The target is a bacterial UPF0033 domain-containing protein, or one domain of it: MSAIVDATGLSCPQPVILTMNEIKKVGRGEITVLVDTVTSKENVSRAAIAQGWTLKSVEEEGETFRITITKS

The starting binder is an antibody Fv: VH: EVQLVQSGAEVKKPGASVKVSCKASGYSFKVRKIHWVRQAPGQGLEWIGGINLIIGKAHYRRKFQGRVTMTADTSTSTVYMELSSLRSEDTAVYYCTRHRRKGDAVTLRYWGQGTLVTVSS VL: DVQVTQSPSSLSASVGDRVTITCRSSQSIDSFDGVSMLSWYLHKPGKAPQLLIYGASTRASGVPDRFSGSGSGTDFTLTISSLQPEDFATYYCLQVYDFPLTFGQGTKVEIK

A model of the two together, with the target as the first chain:
Amino acid sequence: MSAIVDATGLSCPQPVILTMNEIKKVGRGEITVLVDTVTSKENVSRAAIAQGWTLKSVEEEGETFRITITKS
Amino acid sequence: EVQLVQSGAEVKKPGASVKVSCKASGYSFKVRKIHWVRQAPGQGLEWIGGINLIIGKAHYRRKFQGRVTMTADTSTSTVYMELSSLRSEDTAVYYCTRHRRKGDAVTLRYWGQGTLVTVSS
Amino acid sequence: DVQVTQSPSSLSASVGDRVTITCRSSQSIDSFDGVSMLSWYLHKPGKAPQLLIYGASTRASGVPDRFSGSGSGTDFTLTISSLQPEDFATYYCLQVYDFPLTFGQGTKVEIK
């Protein structure tokens, strides 16, 4: 099960809020989160880990960060 | 420099659909999002939604949810906005505009020329 | 949703006047990094909107010094220090803090 959260254009706390809402919605699986600030990349990653999700990857393409989190 | 060129004016009957195109010249895969904004006669600017060009996913303002679809064709550097079940109050000039990140702020600096959509019986 | 409300809805002014337009958001639109997610646009009939100010106070390139923005949290101001003939237009604030993005209702600046 995979989902995509597009939080580009937003600044903290909004990307974390959107990510947390998606985590709550799906419960488990794979979520890809797009953000475009370093602060959002760090805070989304930390929030996901705090919720028991695994940080699978963080990829940077230009000014966009693609964060992949998983939970079995 | 990005230029956004929109399709021409349209006249539609109530209940029909319209599909407005927005072609980016100078477009690259680094362009992330296109937004659509309209202005009805005598009204202010209204954000309709935006589409992320990397993933093809859109966010819509709630009042348009279920009637609007935004899509992209990266091979032609073109985005589309389709609005269905047209009503007379959908008469407006429709603009596409490019999402641009400047530090923490998003700006809508580059705009299409606008497309007049007229809905009349 | 975050709402933004402009004041006044319209005003009449003469060339050379100082003009002040306010925008108030229904909640704070400041990022954790201290940037207010508020922009100002100018719009004339038959033309696309023109970006003036972003981040509440930063002028976009090519925008004359007579335009300035200020404020944070929920209260924001656009000031035109000495109104010029080309400044008669409708002005909009836009919040970009959260989806949906929302414009103020507009302020029409008319020649007296």

Antibody residues are labelled HC (heavy chain) or LC (light chain) and numbered sequentially along each chain, rather than by an antibody scheme. Residues without a chain label belong to the target.

The site centers on the target loop from Thr8 to Cys12, which leads into helical Pro13 and Gln14. Beside it lie hydrophobic Ile4 and Leu34 and the acidic Asp6, Asp36, Glu61 and Glu63. At the start, HC Lys33 pairs with Asp6 and HC Arg101 with Asp36, while the light chain covers Leu10 through Gln14. Every structure and outcome here is a computational prediction about the interface, not a measurement. Each mutant is built on and compared with the current lead, initially the starting binder.

HC D104E + LC S31D + LC F32K + LC D98N is predicted to bind worse. In the lead, HC Asp104 hydrogen-bonds to Ser11, LC Phe32 rests against Cys12 and Pro13, and LC Asp98 bonds to Gln14. The mutant cannot be placed reliably on the target, so the fate of these contacts is unknown.

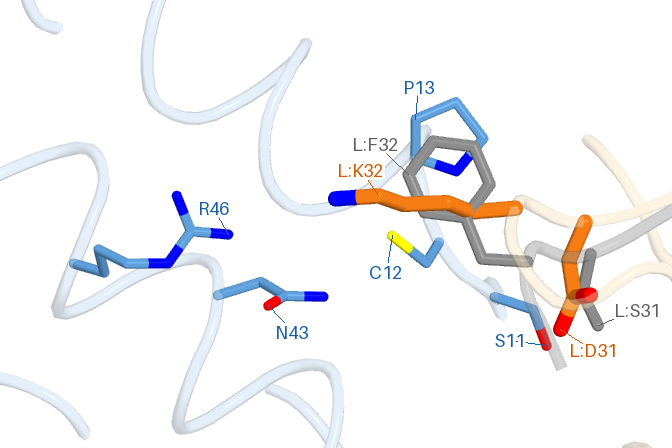
LC F32K and LC S31D are shown near Ser11, Cys12 and Pro13, with old side chains gray, new ones orange and target residues blue. Only one of the repeated predictions is pictured each time, with dashes for its possible hydrogen bonds; a bond that most other predictions lack is treated as absent in the text.

HC K33E + HC R101Q + HC V106Y + LC Y97R is disfavored by the calculation. It removes the positive charges that pair with Asp6 and Asp36, putting an acid in place of one. That seems a poor match for an acidic surface, but there is no dependable model of the complex, and the residues facing Gly9 and Gln14 change too.

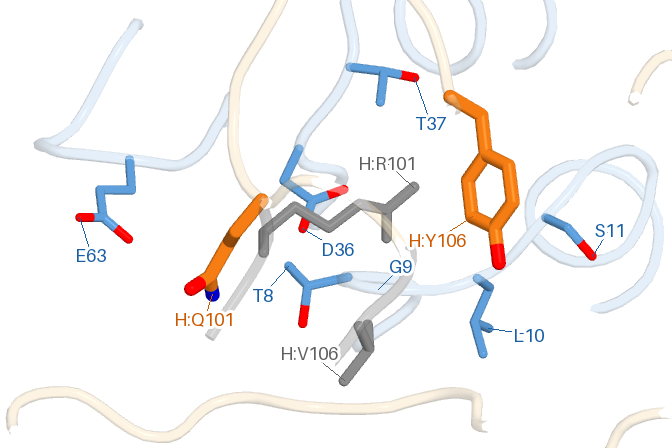
HC R101Q and HC V106Y are shown with Thr8 through Ser11, Asp36 and Thr37.

The calculation also disfavors HC H99N + LC S31F + LC D33L + LC V96W. HC His99 originally lies against Gly9, and LC Asp33 hydrogen-bonds to Thr39, which a leucine side chain cannot do. The new aromatic rings might also crowd the central loop, though the mutant's placement is too uncertain to tell.

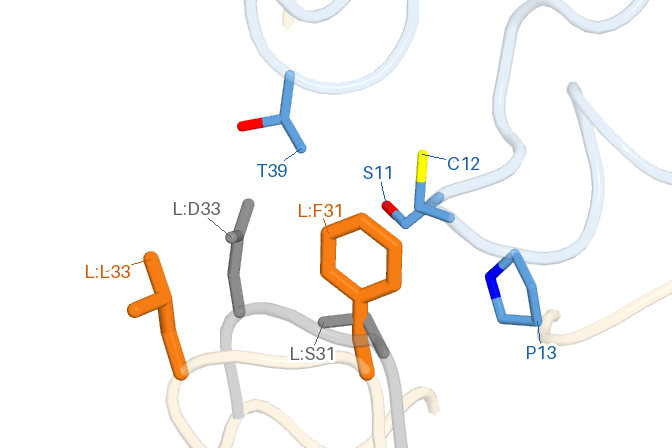
LC S31F and LC D33L are laid onto the earlier design's pose, beside Ser11, Cys12, Pro13 and Thr39.

HC V31S is predicted to bind better and becomes the current lead. Neither valine nor serine makes a consistent target contact at this stage. Elsewhere, HC Asn52 gains a hydrogen bond to Thr8 and HC Ile54 meets Glu61, while LC Asp33 loses its hold on Thr39. The benefit may therefore be indirect, through a small adjustment of the heavy-chain loops.

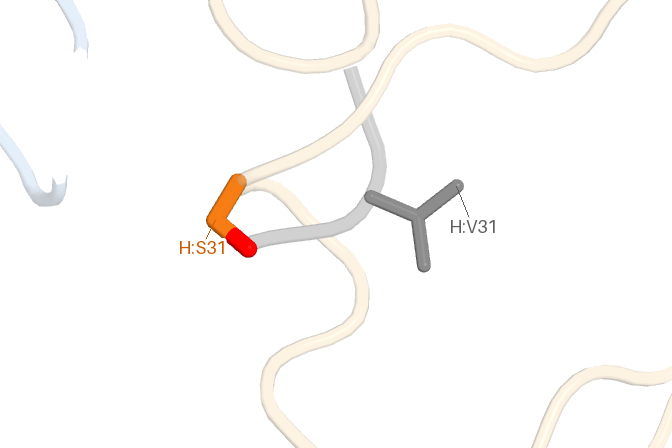
HC V31S is shown with no target residue close enough to draw.

HC R32G + HC N52T + LC F32D + LC F99Y is favored by the calculation, and all four replacements are carried forward. LC Tyr99 keeps the ring contact with Leu10 and adds a hydrogen bond to the Thr8 backbone. HC Thr52 preserves the bonds to Asp6 and Thr8, and LC Asp32 preserves the contacts with Cys12 and Pro13. On the other side of the balance, HC Gly32 gives up arginine's salt bridge to Glu63, and HC Lys33 loses its bond to the Thr8 backbone. The tyrosine hydroxyl is a plausible contributor, but this mutant cannot isolate it.

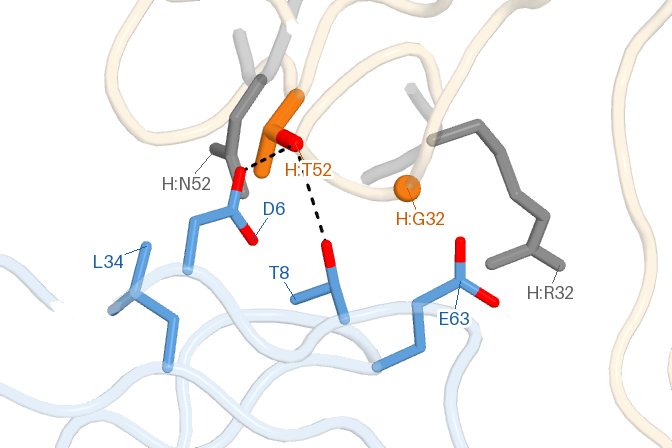
HC N52T and HC R32G are shown with Asp6, Thr8, Leu34 and Glu63.

Predicted binding worsens with HC R101S + HC D104S + LC D32F + LC Y97V. HC Arg101 ties two target loops together, bonding to Ser11 and the backbone of Gly9 and Leu10 while pairing with Asp36. Serine finds hydrogen bonds at Asp36 and Glu63, but lacks the reach and charge for that network. The bond from HC Asp104 to Ser11 and the backbone bond to Cys12 also disappear, and LC Val97 only grazes Gln14, so several losses may contribute.

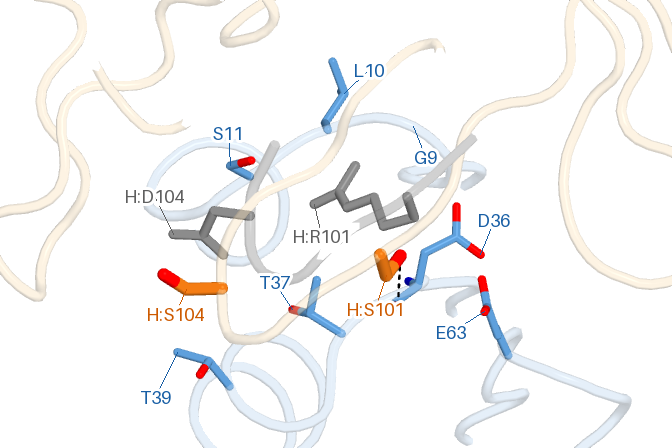
HC R101S and HC D104S are shown with Gly9 through Ser11, Asp36, Thr37 and Glu63.

HC T52S + HC H59T + HC G103D + LC D32T is predicted to bind far worse. HC Ser52 fails to keep threonine's bonds to Asp6 and Thr8, and HC Thr59 loses those that histidine makes to Asp6. HC Asp103 finds no regular partner, while LC Thr32 retains the existing contacts. Weakened recognition of Asp6 is a likely cause. Serine still has a hydroxyl, so threonine's methyl group may help to position that group.

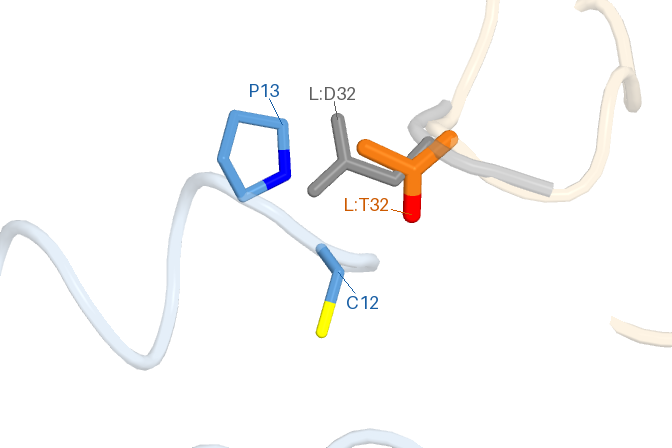
LC D32T is shown beside Cys12 and Pro13.

The calculation disfavors HC T52V + HC I54D + LC D33K + LC Y97D. Valine has threonine's shape without its hydroxyl, and HC Val52 leans on Leu34 instead of bonding to Asp6 and Thr8. HC Asp54 gains a salt bridge to Arg66 but surrenders packing against Leu34 and Thr64, and LC Asp97 scarcely reaches Gln14. The new charge pair apparently does not repay the combined losses.

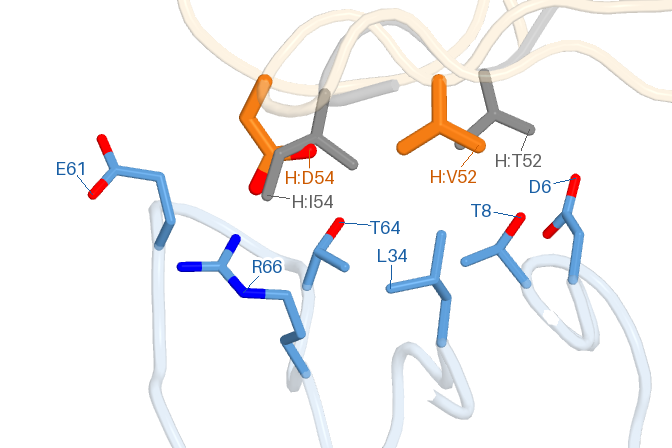
HC I54D and HC T52V are shown with Asp6, Thr8, Leu34, Glu61, Thr64 and Arg66.

LC M37Y alone is strongly disfavored by the calculation. Both side chains lie against Ser11, so the local contact explains little. However, HC Arg101 loses its packing on Gly9 and its bond to the Leu10 backbone, and HC His59 no longer packs against Asp6. A rigid ring in place of flexible methionine may shift the target loop relative to the heavy chain.

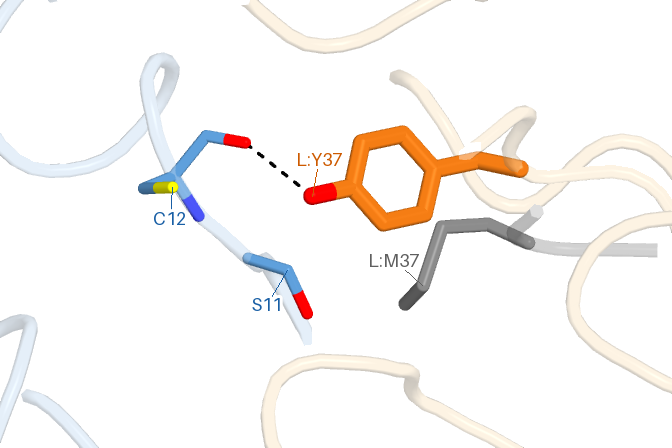
LC M37Y is shown beside Ser11 and Cys12.

LC Y99L is predicted to bind worse. Tyrosine both covers Leu10 and bonds to the Thr8 backbone, whereas leucine makes no lasting contact with the target. Hydrophobic character alone seems insufficient here, probably because the shorter side chain cannot span the gap.

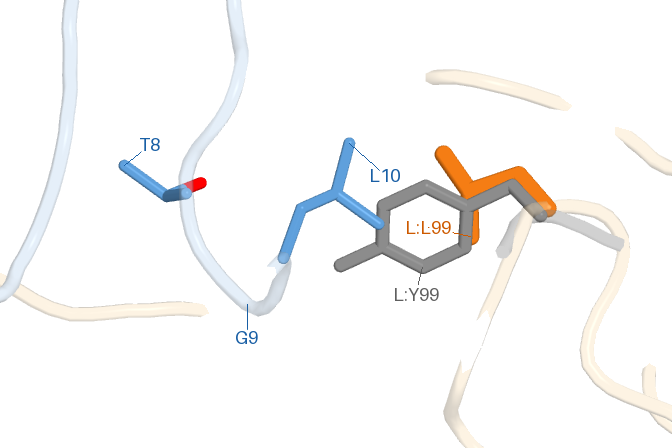
LC Y99L is shown with Thr8, Gly9 and Leu10.

LC Y99N is likewise disfavored by the calculation. Asparagine can form hydrogen bonds, yet it misses Thr8 and only brushes Leu10. Together with the leucine mutant, this suggests that the position benefits from tyrosine's whole structure: a ring for packing that also holds a hydroxyl far enough out.

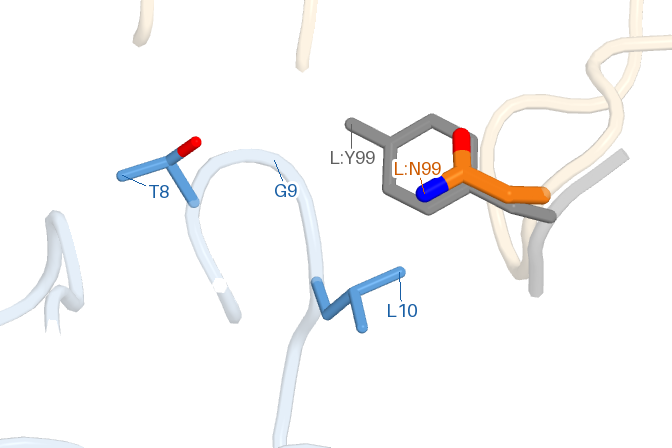
LC Y99N is shown with Thr8, Gly9 and Leu10.

LC D33S leaves predicted binding about the same, and the current lead stays. Aspartate by now has only a marginal contact with Thr39, and serine has no consistent one, so there appears to be little to lose.

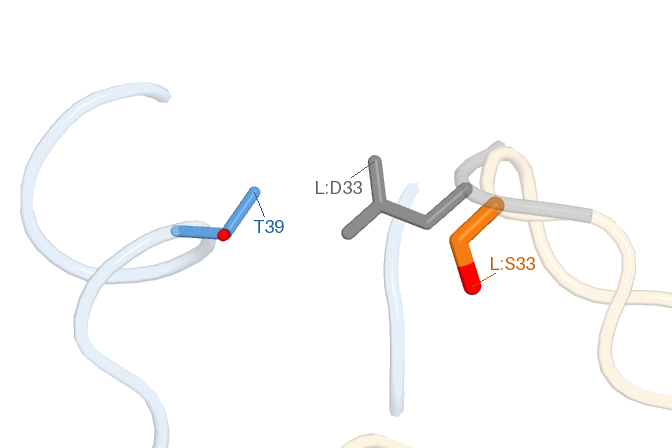
LC D33S is shown near Thr39.

With HC S31H + HC I54R + HC R101F + LC Y97H, predicted binding is far worse. No trustworthy arrangement of the complex emerges. Phenylalanine cannot supply the hydrogen bonds or salt bridge of HC Arg101, which makes it an obvious suspect. But the other replacements also strike residues with contacts in the lead: HC Ser31 now bonds to the Glu63 backbone, HC Ile54 sits against Leu34, and LC Tyr97 covers Gln14.

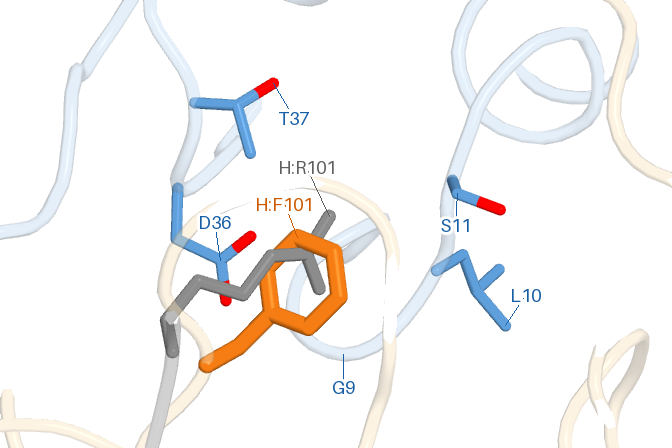
HC R101F is shown with Gly9, Leu10, Ser11, Asp36 and Thr37.

LC D32Y is essentially neutral in the calculation and is not kept. Tyrosine loses the packing against Pro13 but retains the contact with Cys12, including the backbone-to-backbone hydrogen bond. That bond uses no side-chain atoms, which may explain why such different residues fare alike.

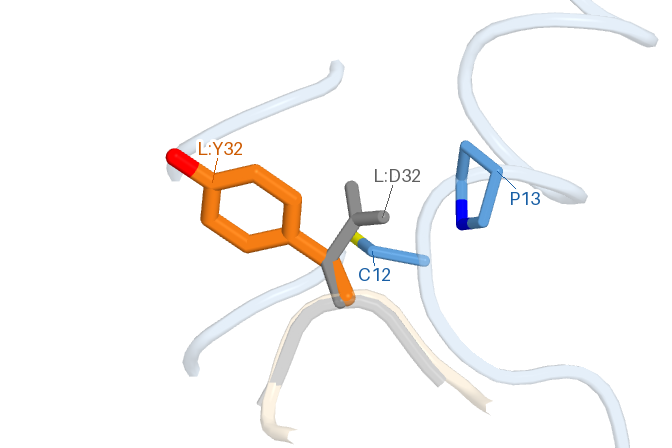
LC D32Y is shown beside Cys12 and Pro13.

The calculation strongly disfavors LC S31W. Serine only skims Ser11 and Cys12, while tryptophan presses against Cys12 and Pro13. Meanwhile HC Arg101 loses contacts with Gly9, Leu10 and Ser11 and picks up Glu60 and Phe65. The added bulk seems to buy local packing at the cost of rearranging the center of the interface, which is why contacts away from a replacement deserve checking.

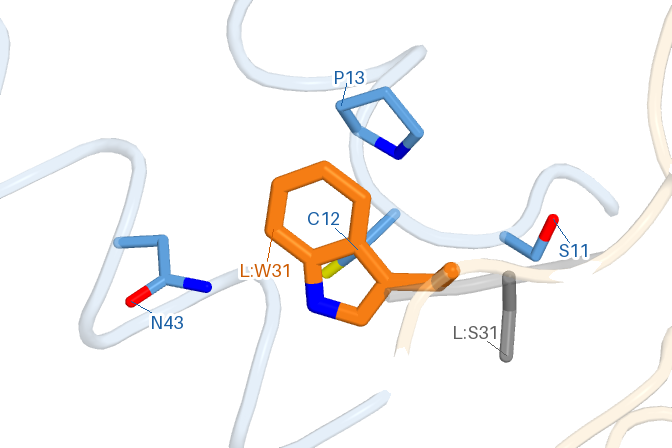
LC S31W is shown with Ser11, Cys12, Pro13 and Asn43.

HC G32A + HC T52I + HC R98K + LC D32N is predicted to bind much worse. HC Ile52 touches Asp6 and Leu34 but cannot reproduce threonine's hydrogen bonds. HC Lys98 loses arginine's salt bridge to Glu63 despite keeping the charge. HC Ala32 sits clear of the target and LC Asn32 maintains the old contacts, so the lost polar interactions are the likeliest explanation, though their effects cannot be separated.

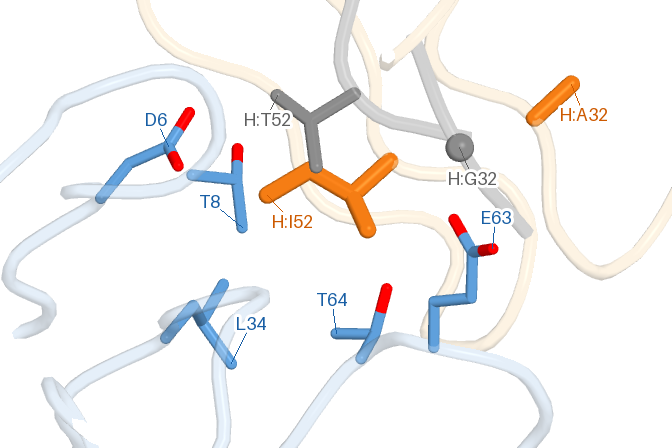
HC T52I and HC G32A are shown with Asp6, Thr8, Leu34, Glu63 and Thr64.

LC S31H makes predicted binding worse. Histidine contacts Ser11 and Cys12 more fully than serine does, but packing is lost between HC Arg101 and Gly9 and between HC His59 and Asp6. This looks like a milder version of the tryptophan result, consistent with limited room at this position.

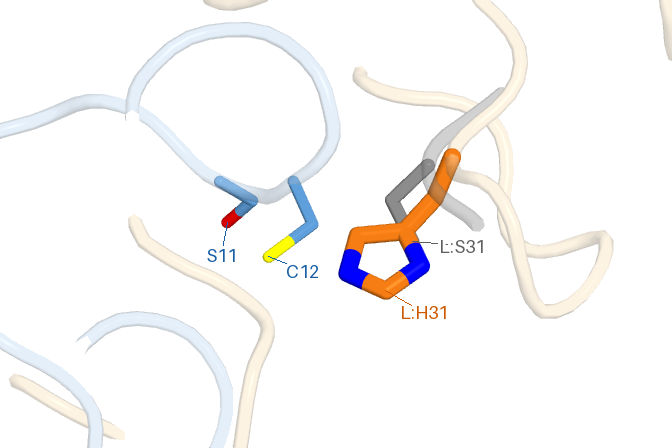
LC S31H is shown beside Ser11 and Cys12.

LC V96S is favored by the calculation and becomes the current lead. Valine and serine each make only glancing contact with Gly9, so the direct contacts do not explain the gain. A new salt bridge appears between HC Arg100 and Glu63, perhaps because the smaller residue lets the heavy chain's third binding loop settle differently.

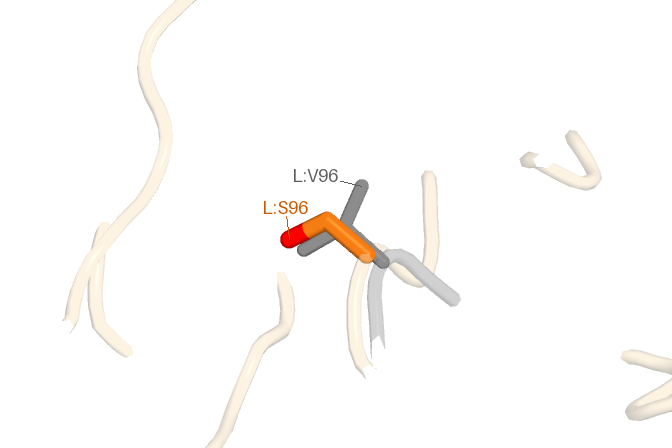
LC V96S is shown with no target residue close enough to draw.

The best design overall carries HC V31S + HC R32G + HC N52T + LC F32D + LC V96S + LC F99Y. It is predicted to bind far better than the start, with moderate confidence in the modelled interface.

Its sequence is: VH: EVQLVQSGAEVKKPGASVKVSCKASGYSFKSGKIHWVRQAPGQGLEWIGGITLIIGKAHYRRKFQGRVTMTADTSTSTVYMELSSLRSEDTAVYYCTRHRRKGDAVTLRYWGQGTLVTVSS VL: DVQVTQSPSSLSASVGDRVTITCRSSQSIDSDDGVSMLSWYLHKPGKAPQLLIYGASTRASGVPDRFSGSGSGTDFTLTISSLQPEDFATYYCLQSYDYPLTFGQGTKVEIK

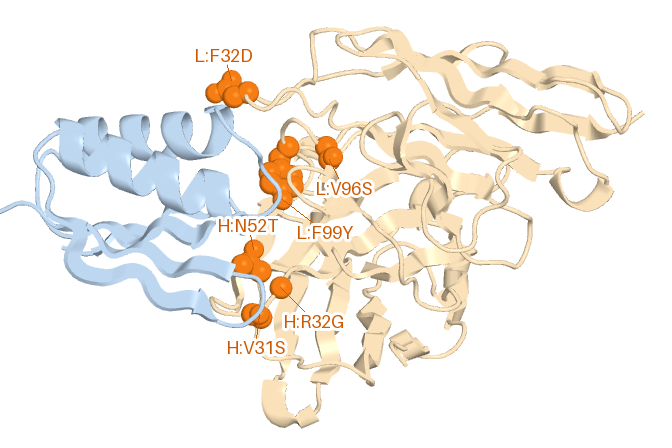
The whole final complex is shown with the target pale blue, the binder pale orange and the side chains that differ from the start as orange spheres.

The predictions favor a binder that hydrogen-bonds along the Thr8 to Cys12 loop and meets the surrounding acids with positive charge. At the center, HC Arg101 links that loop to Asp36, with HC Asp104 also holding Ser11. HC Lys33 pairs with Asp6, and HC Arg98 and HC Arg100 with Glu63. HC position 52 suits a polar residue that bonds to both Asp6 and Thr8, as threonine and asparagine do. HC Ile54 and HC Ile55 provide hydrophobic cover for Leu34, while LC Tyr97 and LC Asp98 engage Gln14. Support for these roles comes from modelled contacts and combined replacements, so their individual weights remain uncertain.

Single replacements give clearer guidance. The calculation favors tyrosine over leucine or asparagine at LC 99, and serine over valine at HC 31 and LC 96. LC 32, which binds Cys12 through its backbone, tolerates some variety, as does LC 33. The predictions argue against stripping away the polar partners of Asp6 and Asp36, and against bulky rings at LC 31 or LC 37, where small serine and flexible methionine appear to leave HC Arg101 seated on the central loop.